The starting design is a nanobody against the bacterial phosphocarrier protein HPr.

Target sequence: MPQALSRTVTIVNRLGLHARAAAKFVKTAGQFSAQTFVSRKGQEVSGVSIMGLMMLAAAPGTQIEIRTLGDDAEAALSALTDLVERKFDED

Starting nanobody: QLQLVESGGGLVQAGGSMRLSCAASGTIGDYFMGWHRQAPGKQRELVAKIFGSYTKYDDSVKGRFTISRDNTKNTVYLQMNSLKVEDTAVYYCAADHPYSLEGPYWGQGTQVTVSS

Here is the predicted structure of the unmutated complex.
């Protein structure tokens, strides 16, 4: 059964949601069958679009909401949350 | 650099069972570990993958194949039951770290041949 889950996380890496961070996010999201969406300030983009993620302009200290939908939505959300909290492994 | 070595392949009759092993040169706990296969003339395709408690299987093998791992031995397994001729392929172990743009890393492959 599909589940819709969400979590708000704070961007904590120095460069924010820039091209390499967005690429890591997209790679991680693509490991799961769940659909992934990311929103900031009422704007929602696909979690598998590097350009979409960059358009959110999520600088350090800002919050984004990650939403996952599908049978493995919980696993996807956990992995993506961990990636953000680990500063996209770039700091 | 993570190195992967598959073993356990060979010839087996249809309806039989076989267990593949993939020994890794280092810690695998943070990796997506998986098995892919490539039959002659076909593209390499995902068979099964595992990350923590998460598993995913190709529909053609659900109920027949089981992926598992032993992190203390840095080893991933594929138990294959009720084998069919169409399961004949080279089986590859793969490791892909979710937070790295490098990879995935692949083993050399092990041949599985299912005879009728």
């Amino acid at each position: 059964m599909p589940q819709a889950l969400s979590r708000t996380v704070t961007i904590v890496n120095r460069l924010g949601l820039h091209a390499r961070a967005a690429a890591k996010f997209v790679k991680t999201a693509g490991q799961f069958s769940a659909q992934t969406f990311v929103s900031r300030k009422g704007q929602e983009v696909s979690g598998v679009s590097i350009m979409g993620l960059m358009m959110l302009a999520a600088a350090p200290g800002t919050q984004i909401e990650i939403r996952t939908l599908g049978d493995d939505a919980e696993a996807a959300l956990s992995a993506l949350t961990d990636l953000v909290e680990r500063k996209f492994d770039e700091d | 650099q993570l190195q992967l070595v598959e073993s356990g392949g060979g010839l087996v009759q249809a309806g039989g069972s076989m267990r593949l092993s993939c020994a890794a040169s280092g810690t695998i706990g943070d990796y997506f570990m998986g098995w892919h296969r490539q039959a002659p003339g076909k593209q390499r395709e995902l068979v099964a993958k595992i990350f923590g408690s998460y598993t995913k299987y190709d529909d053609s093998v659900k109920g027949r194949f089981t992926i598992s791992r032993d992190n203390t031995k840095n080893t991933v397994y594929l138990q294959m039951n009720s084998l069919k001729v169409e399961d004949t392929a080279v089986y590859y172990c793969a490791a892909d770290h979710p937070y790295s743009l490098e990879g995935p890393y692949w083993g050399q492959g092990t041949q599985v041949t299912v005879s009728s």

Every structure and binding effect described here is a computational prediction, not a measurement. Residues are numbered sequentially along each chain, without an antibody scheme.

The nanobody sits on a mostly helical face of HPr. Its CDR3 spans two helices, reaching target Lys27 and Thr28 on one and Asp82, Leu83 and Arg86 on the other. CDR1 and CDR2 lie around target Gln31 and Phe32, with CDR2 extending to Asp72. Each step is made on, and compared with, the baseline: the best design so far.

## Step 1: positions 32 and 101

Binder phenylalanine 32 changes to isoleucine, and leucine 101 to glycine. The phenylalanine rests against target Gln31 and Phe32, the leucine against Ala23 and Lys24. The pair ranks far worse, with no reliable pose. Lost nonpolar packing is plausible, but neither change can be blamed alone.

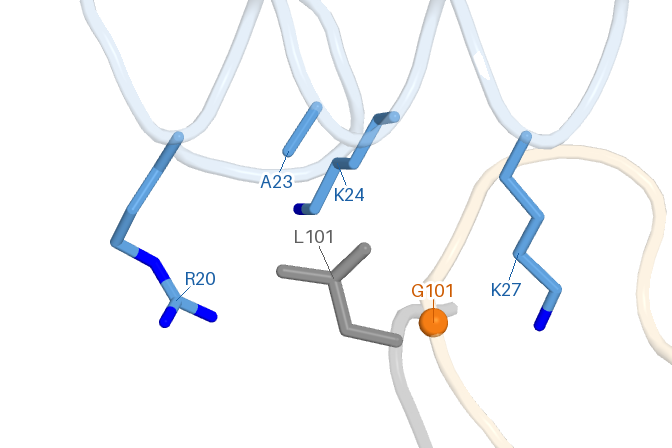
Leucine 101 to glycine, overlaid on the earlier pose, with the old side chain gray, the new residue orange, and target Arg20, Ala23, Lys24 and Lys27 blue. In every panel, a dashed line is a polar contact in that particular model; the description keeps to bonds found in a majority of the models.

## Step 2: position 54

The change is tyrosine 54 to arginine. The tyrosine lies against target Phe32, Asp72 and Ala75, hydrogen-bonding to Asp72. A large predicted loss follows, and the nanobody's placement becomes uncertain. Arginine could pair with aspartate, but probably cannot replace the ring's packing.

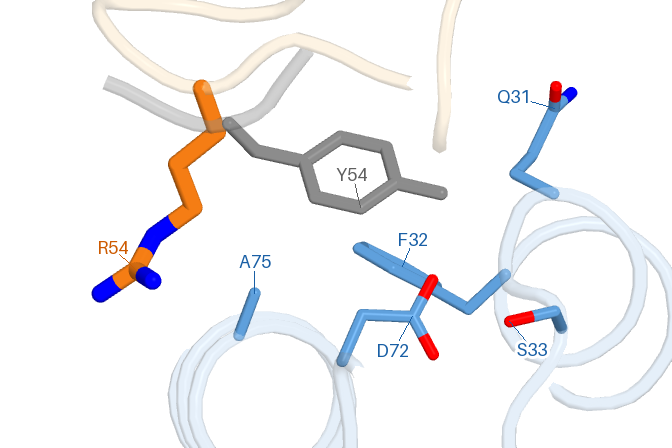
Tyrosine 54 to arginine, near target Phe32, Asp72 and Ala75.

## Step 3: position 96

Aspartate 96, which forms a salt bridge with target Lys27 and a hydrogen bond with Gln31, changes to leucine. This ranks far worse. No dependable complex emerges, likely because a hydrocarbon side chain can make neither interaction.

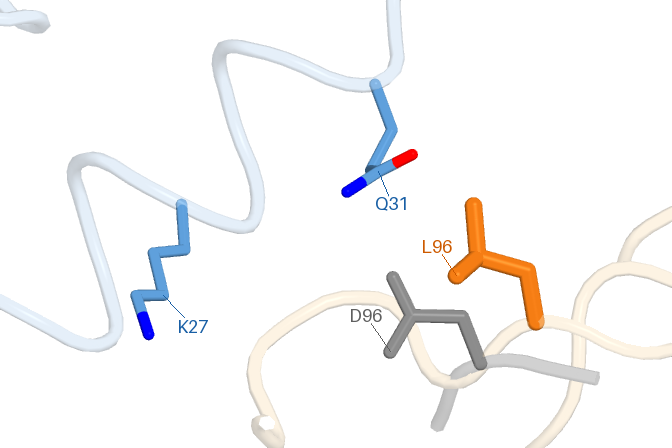
Aspartate 96 to leucine, beside target Lys27 and Gln31.

## Step 4: positions 99 and 101

This step combines tyrosine 99 to phenylalanine with leucine 101 to isoleucine. The tyrosine hydrogen-bonds to target Asp82 and the Ala79 backbone, and also contacts Leu83, Arg86 and Asp89; the leucine covers Ala23 and Lys24. The predicted loss is large, leaving the pose unresolved. The missing hydroxyl, the altered branching or both could be responsible.

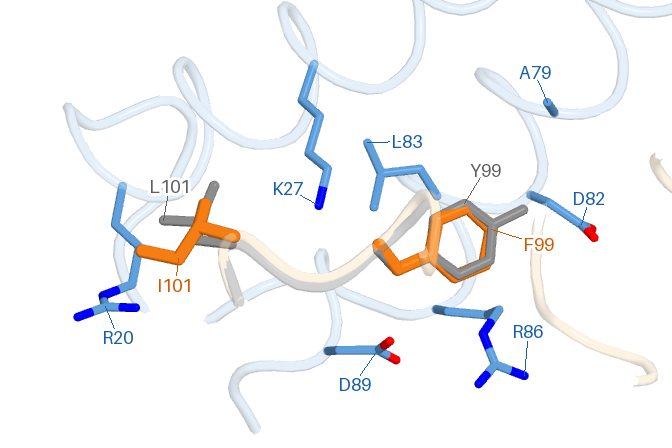
Tyrosine 99 to phenylalanine and leucine 101 to isoleucine, with target Lys27, Asp82, Leu83 and Arg86.

## Step 5: position 100

Serine 100, whose backbone hydrogen-bonds to target Lys27, changes to glutamate. The ranking hardly moves, and the baseline stays. The bond persists, presumably because it does not need the serine side chain, and binder Leu101 gains contact with target Arg20.

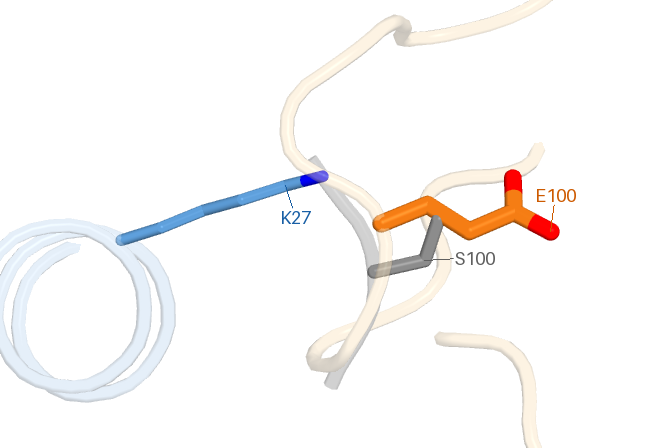
Serine 100 to glutamate, beside target Lys27.

## Step 6: position 102

Changing glutamate 102 to aspartate shortens another residue that holds target Lys27 through its backbone. The variant ranks about level and is not kept. Aspartate makes the same bond, suggesting that side-chain length matters little here.

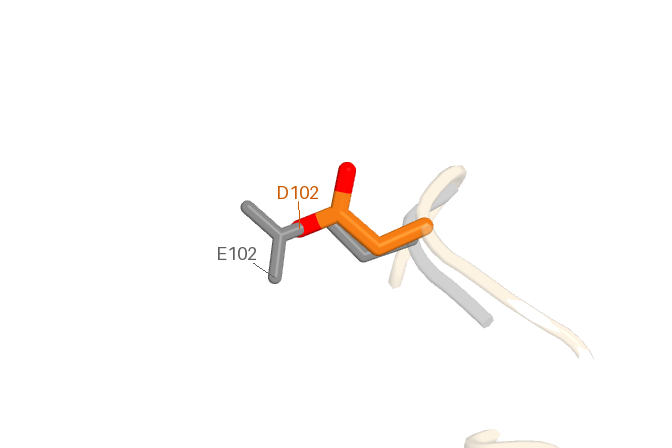
Glutamate 102 to aspartate, with no target residue near enough to draw.

## Step 7: position 49

Lysine 49 changes to glutamine. The lysine hydrogen-bonds to both the backbone and side chain of target Gln31. The result is a large predicted loss, without a trustworthy pose. Glutamine can also donate hydrogen bonds, but may lack the necessary reach or charge.

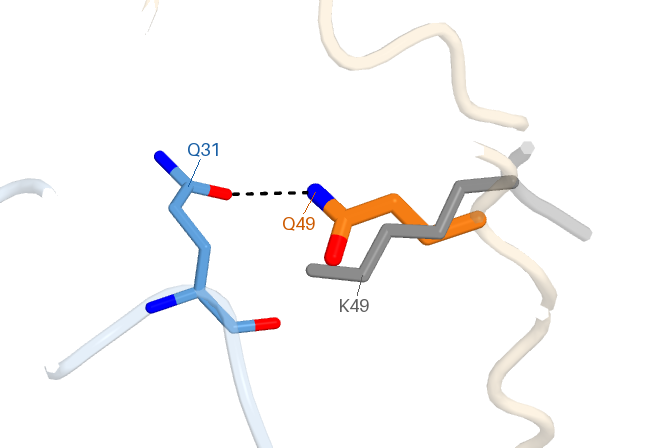
Lysine 49 to glutamine, beside target Gln31.

## Step 8: position 51

Phenylalanine 51, which only grazes target Ala79, changes to tyrosine. The ranking is essentially unchanged, so the baseline stands. Tyrosine brushes target Phe32 and Ala79, and its hydroxyl seems to add little. Elsewhere, binder Leu101 reaches target Arg20, while binder Tyr99 loses its hydrogen bond to Asp82.

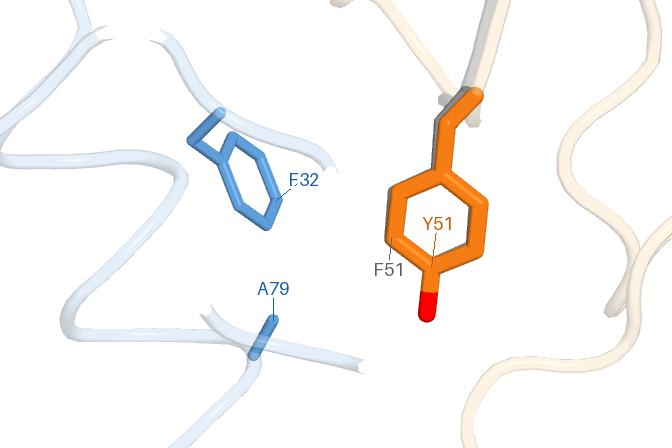
Phenylalanine 51 to tyrosine, near target Phe32 and Ala79.

## Step 9: position 51

Next is phenylalanine 51 to tryptophan, at the same glancing contact with target Ala79. This ranks better and becomes the baseline. Tryptophan settles against target Phe32 and Ala79, its larger ring system probably filling nonpolar space that phenylalanine and tyrosine leave open.

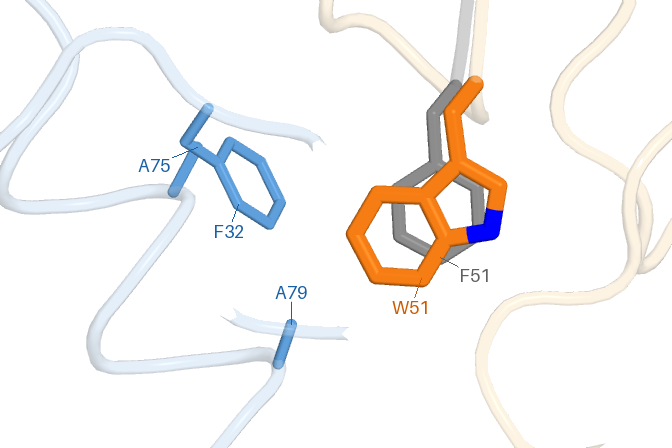
Phenylalanine 51 to tryptophan, with target Phe32, Ala75 and Ala79.

## Step 10: positions 51 and 54

The changes are tryptophan 51 to leucine and tyrosine 54 to lysine. Both rings touch target Phe32; the tryptophan also meets Ala79, and the tyrosine Ala75 and Asp72. The variant ranks far worse and cannot be placed with confidence. Losing aromatic packing is a likely cause, though the two effects cannot be separated.

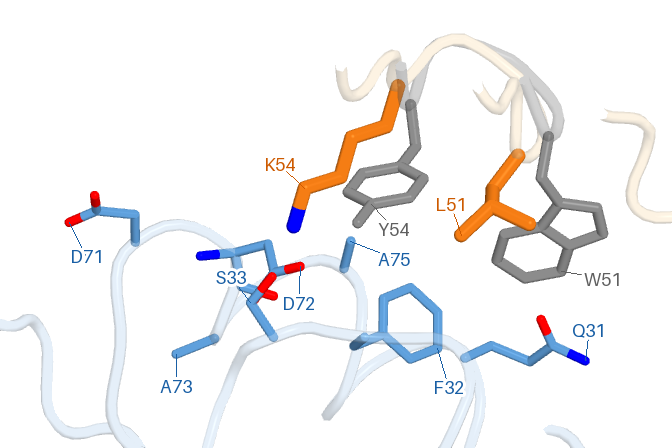
Tryptophan 51 to leucine and tyrosine 54 to lysine, overlaid on the earlier pose near target Phe32, Asp72 and Ala75.

## Step 11: positions 51 and 102

Tryptophan 51, lying on target Phe32 and Ala79, changes to tyrosine, and glutamate 102, backbone-bonded to Lys27, to aspartate. Together they bring a predicted loss. Tyr51 only skims Ala79, and Asp102 has no lasting contact. Binder Tyr99 trades its hydrogen bonds to target Ala79 and Asp82 for a backbone bond to Lys24 and contact with Asp89. Steps 6, 8 and 9 suggest the smaller ring is the main cost.

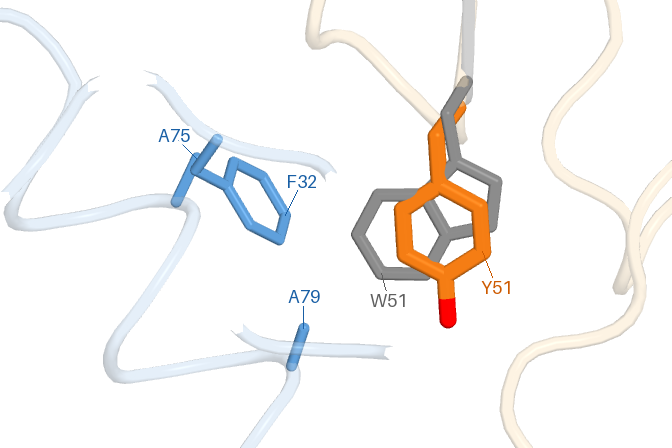
Tryptophan 51 to tyrosine, with target Phe32, Ala75 and Ala79.

## Step 12: positions 32 and 52

Binder phenylalanine 32 changes to methionine, and glycine 52 to arginine. The former touches target Gln31 and Phe32; the latter has no regular partner. This is a predicted gain, and both changes join the baseline.

Methionine keeps those contacts, while arginine forms a salt bridge with target Asp82. Binder Tyr99 adds packing against Thr28 and Ala79, although binder Lys49 loses its bond to the Gln31 side chain, and Lys56 its bond to target Ser33. The new charge pair may help, but neither change is tested alone.

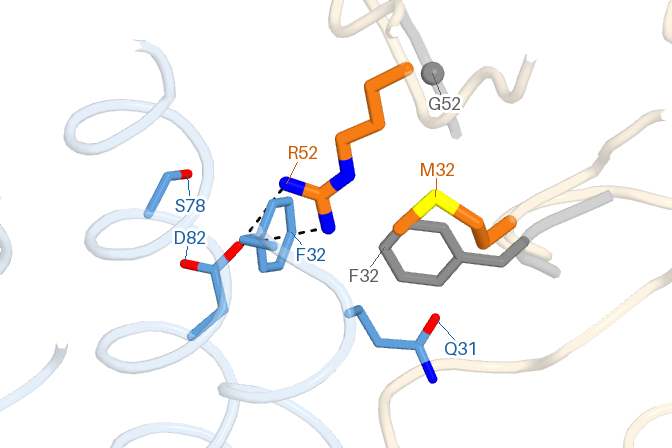
Phenylalanine 32 to methionine and glycine 52 to arginine, with target Gln31, Phe32, Ser78 and Asp82.

## Step 13: position 96

Aspartate 96 to leucine is tried on the current baseline, where the aspartate still pairs with target Lys27 and bonds to Gln31. It ranks far worse. Leucine touches both residues but makes neither polar interaction. Binder His97 loses its backbone bond to Lys27, and Tyr99 its Thr28 contact and Ala79 bond. As in step 3, the site appears to need more than packing.

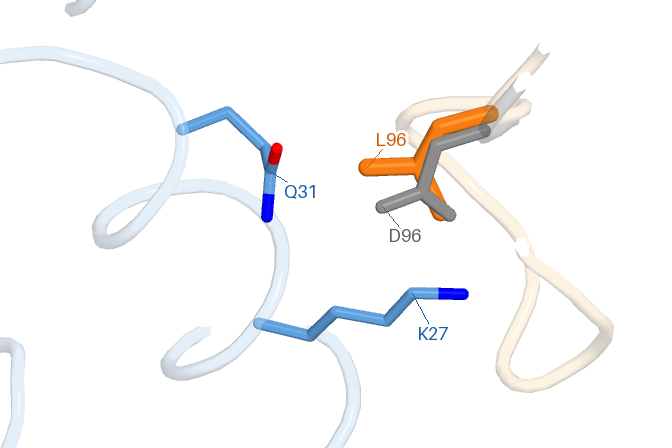
Aspartate 96 to leucine, with target Lys27 and Gln31.

## Step 14: position 99

Tyrosine 99 changes to lysine. The tyrosine contacts target Thr28, Ala79, Asp82, Leu83 and Arg86, and hydrogen-bonds to the Ala79 backbone. A large predicted loss results. Lysine forms a salt bridge with Asp82 and touches Leu83, and binder Trp51 gains contact with Ala75. However, the new positive charge sits near target Arg86, and repulsion plus the missing ring probably outweigh those contacts.

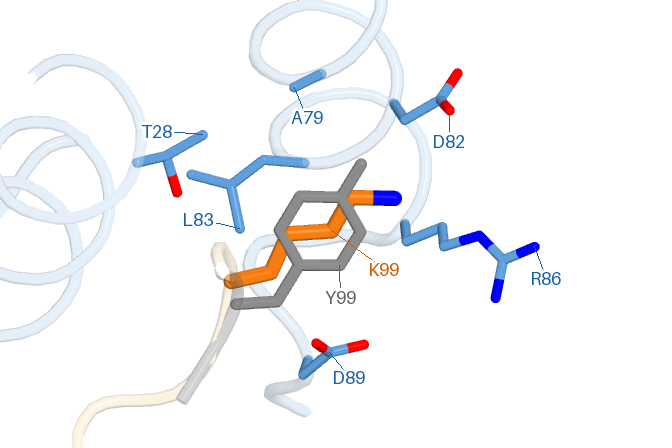
Tyrosine 99 to lysine, among target Ala79, Asp82, Leu83 and Arg86.

## Step 15: position 98

Proline 98, whose backbone hydrogen-bonds to target Thr28, changes to valine. The design ranks better and is carried forward.

Valine keeps that bond, and the differences appear elsewhere. Binder Asp30 forms a salt bridge with target Arg86, His97 a backbone bond with Gln31, and Leu101 a contact with Lys27. Binder Asp96 loses its bond to Gln31, and Tyr99 its Thr28 contact and Ala79 bond. Removing proline's constraint may let the loop resettle; valine's own contacts do not explain the gain.

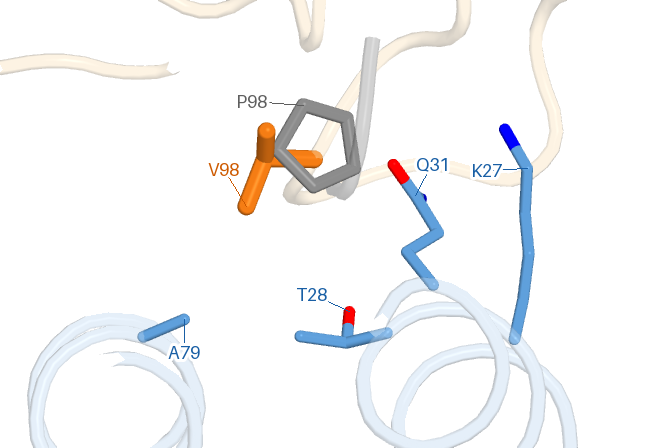
Proline 98 to valine, near target Lys27, Thr28, Gln31 and Ala79.

## Step 16: position 99

The change is tyrosine 99 to histidine. Here the tyrosine hydrogen-bonds to target Asp82 and lies against it, Leu83 and Arg86. Histidine ranks worse and is dropped. It still touches Leu83 and Arg86 and bonds to the Ala79 backbone, but leaves Asp82, and binder Asp30 loses its bridge to Arg86. The smaller ring seems only a partial substitute.

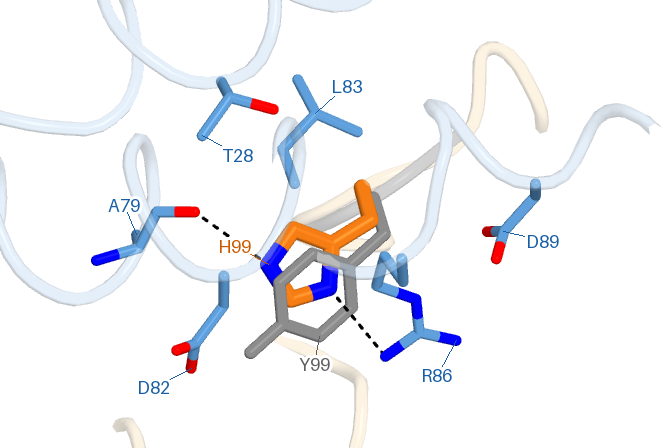
Tyrosine 99 to histidine, among target Ala79, Asp82, Leu83 and Arg86.

## The best design and what HPr favors

The best design carries phenylalanine 32 to methionine, phenylalanine 51 to tryptophan, glycine 52 to arginine and proline 98 to valine. It ranks far better than the start, with a confidently predicted interface.

Its sequence: QLQLVESGGGLVQAGGSMRLSCAASGTIGDYMMGWHRQAPGKQRELVAKIWRSYTKYDDSVKGRFTISRDNTKNTVYLQMNSLKVEDTAVYYCAADHVYSLEGPYWGQGTQVTVSS

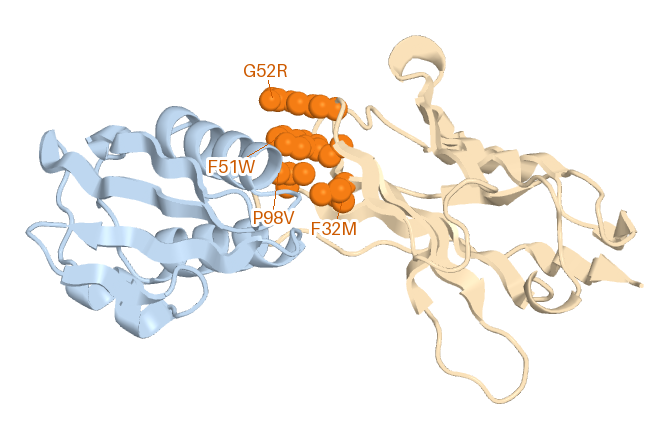
The whole final complex, with HPr pale blue, the nanobody pale orange and side chains that differ from the start as orange spheres.

The predictions favor aromatic cover over target Phe32, Ala75 and Ala79: tryptophan at binder position 51, and tyrosine at 54, which also bonds to Asp72. At 99 they favor tyrosine, combining a ring against target Leu83 and Arg86 with a hydrogen bond to Asp82.

Around these rings, they favor matched polar partners: binder Asp96 for target Lys27, and binder Lys49 for the Gln31 backbone. Binder Arg52, introduced together with Met32, pairs with target Asp82, and binder Asp30 with Arg86. Much of CDR3 holds on through its backbone; there valine is preferred to proline at 98, and the single acidic changes at 100 and 102 make little difference.

The predictions argue against a smaller ring at 51, leucine at 96, glutamine at 49, and a positive side chain in place of the tyrosine at 54 or 99. Leu101 is prudent to keep, though it is replaced only alongside other changes.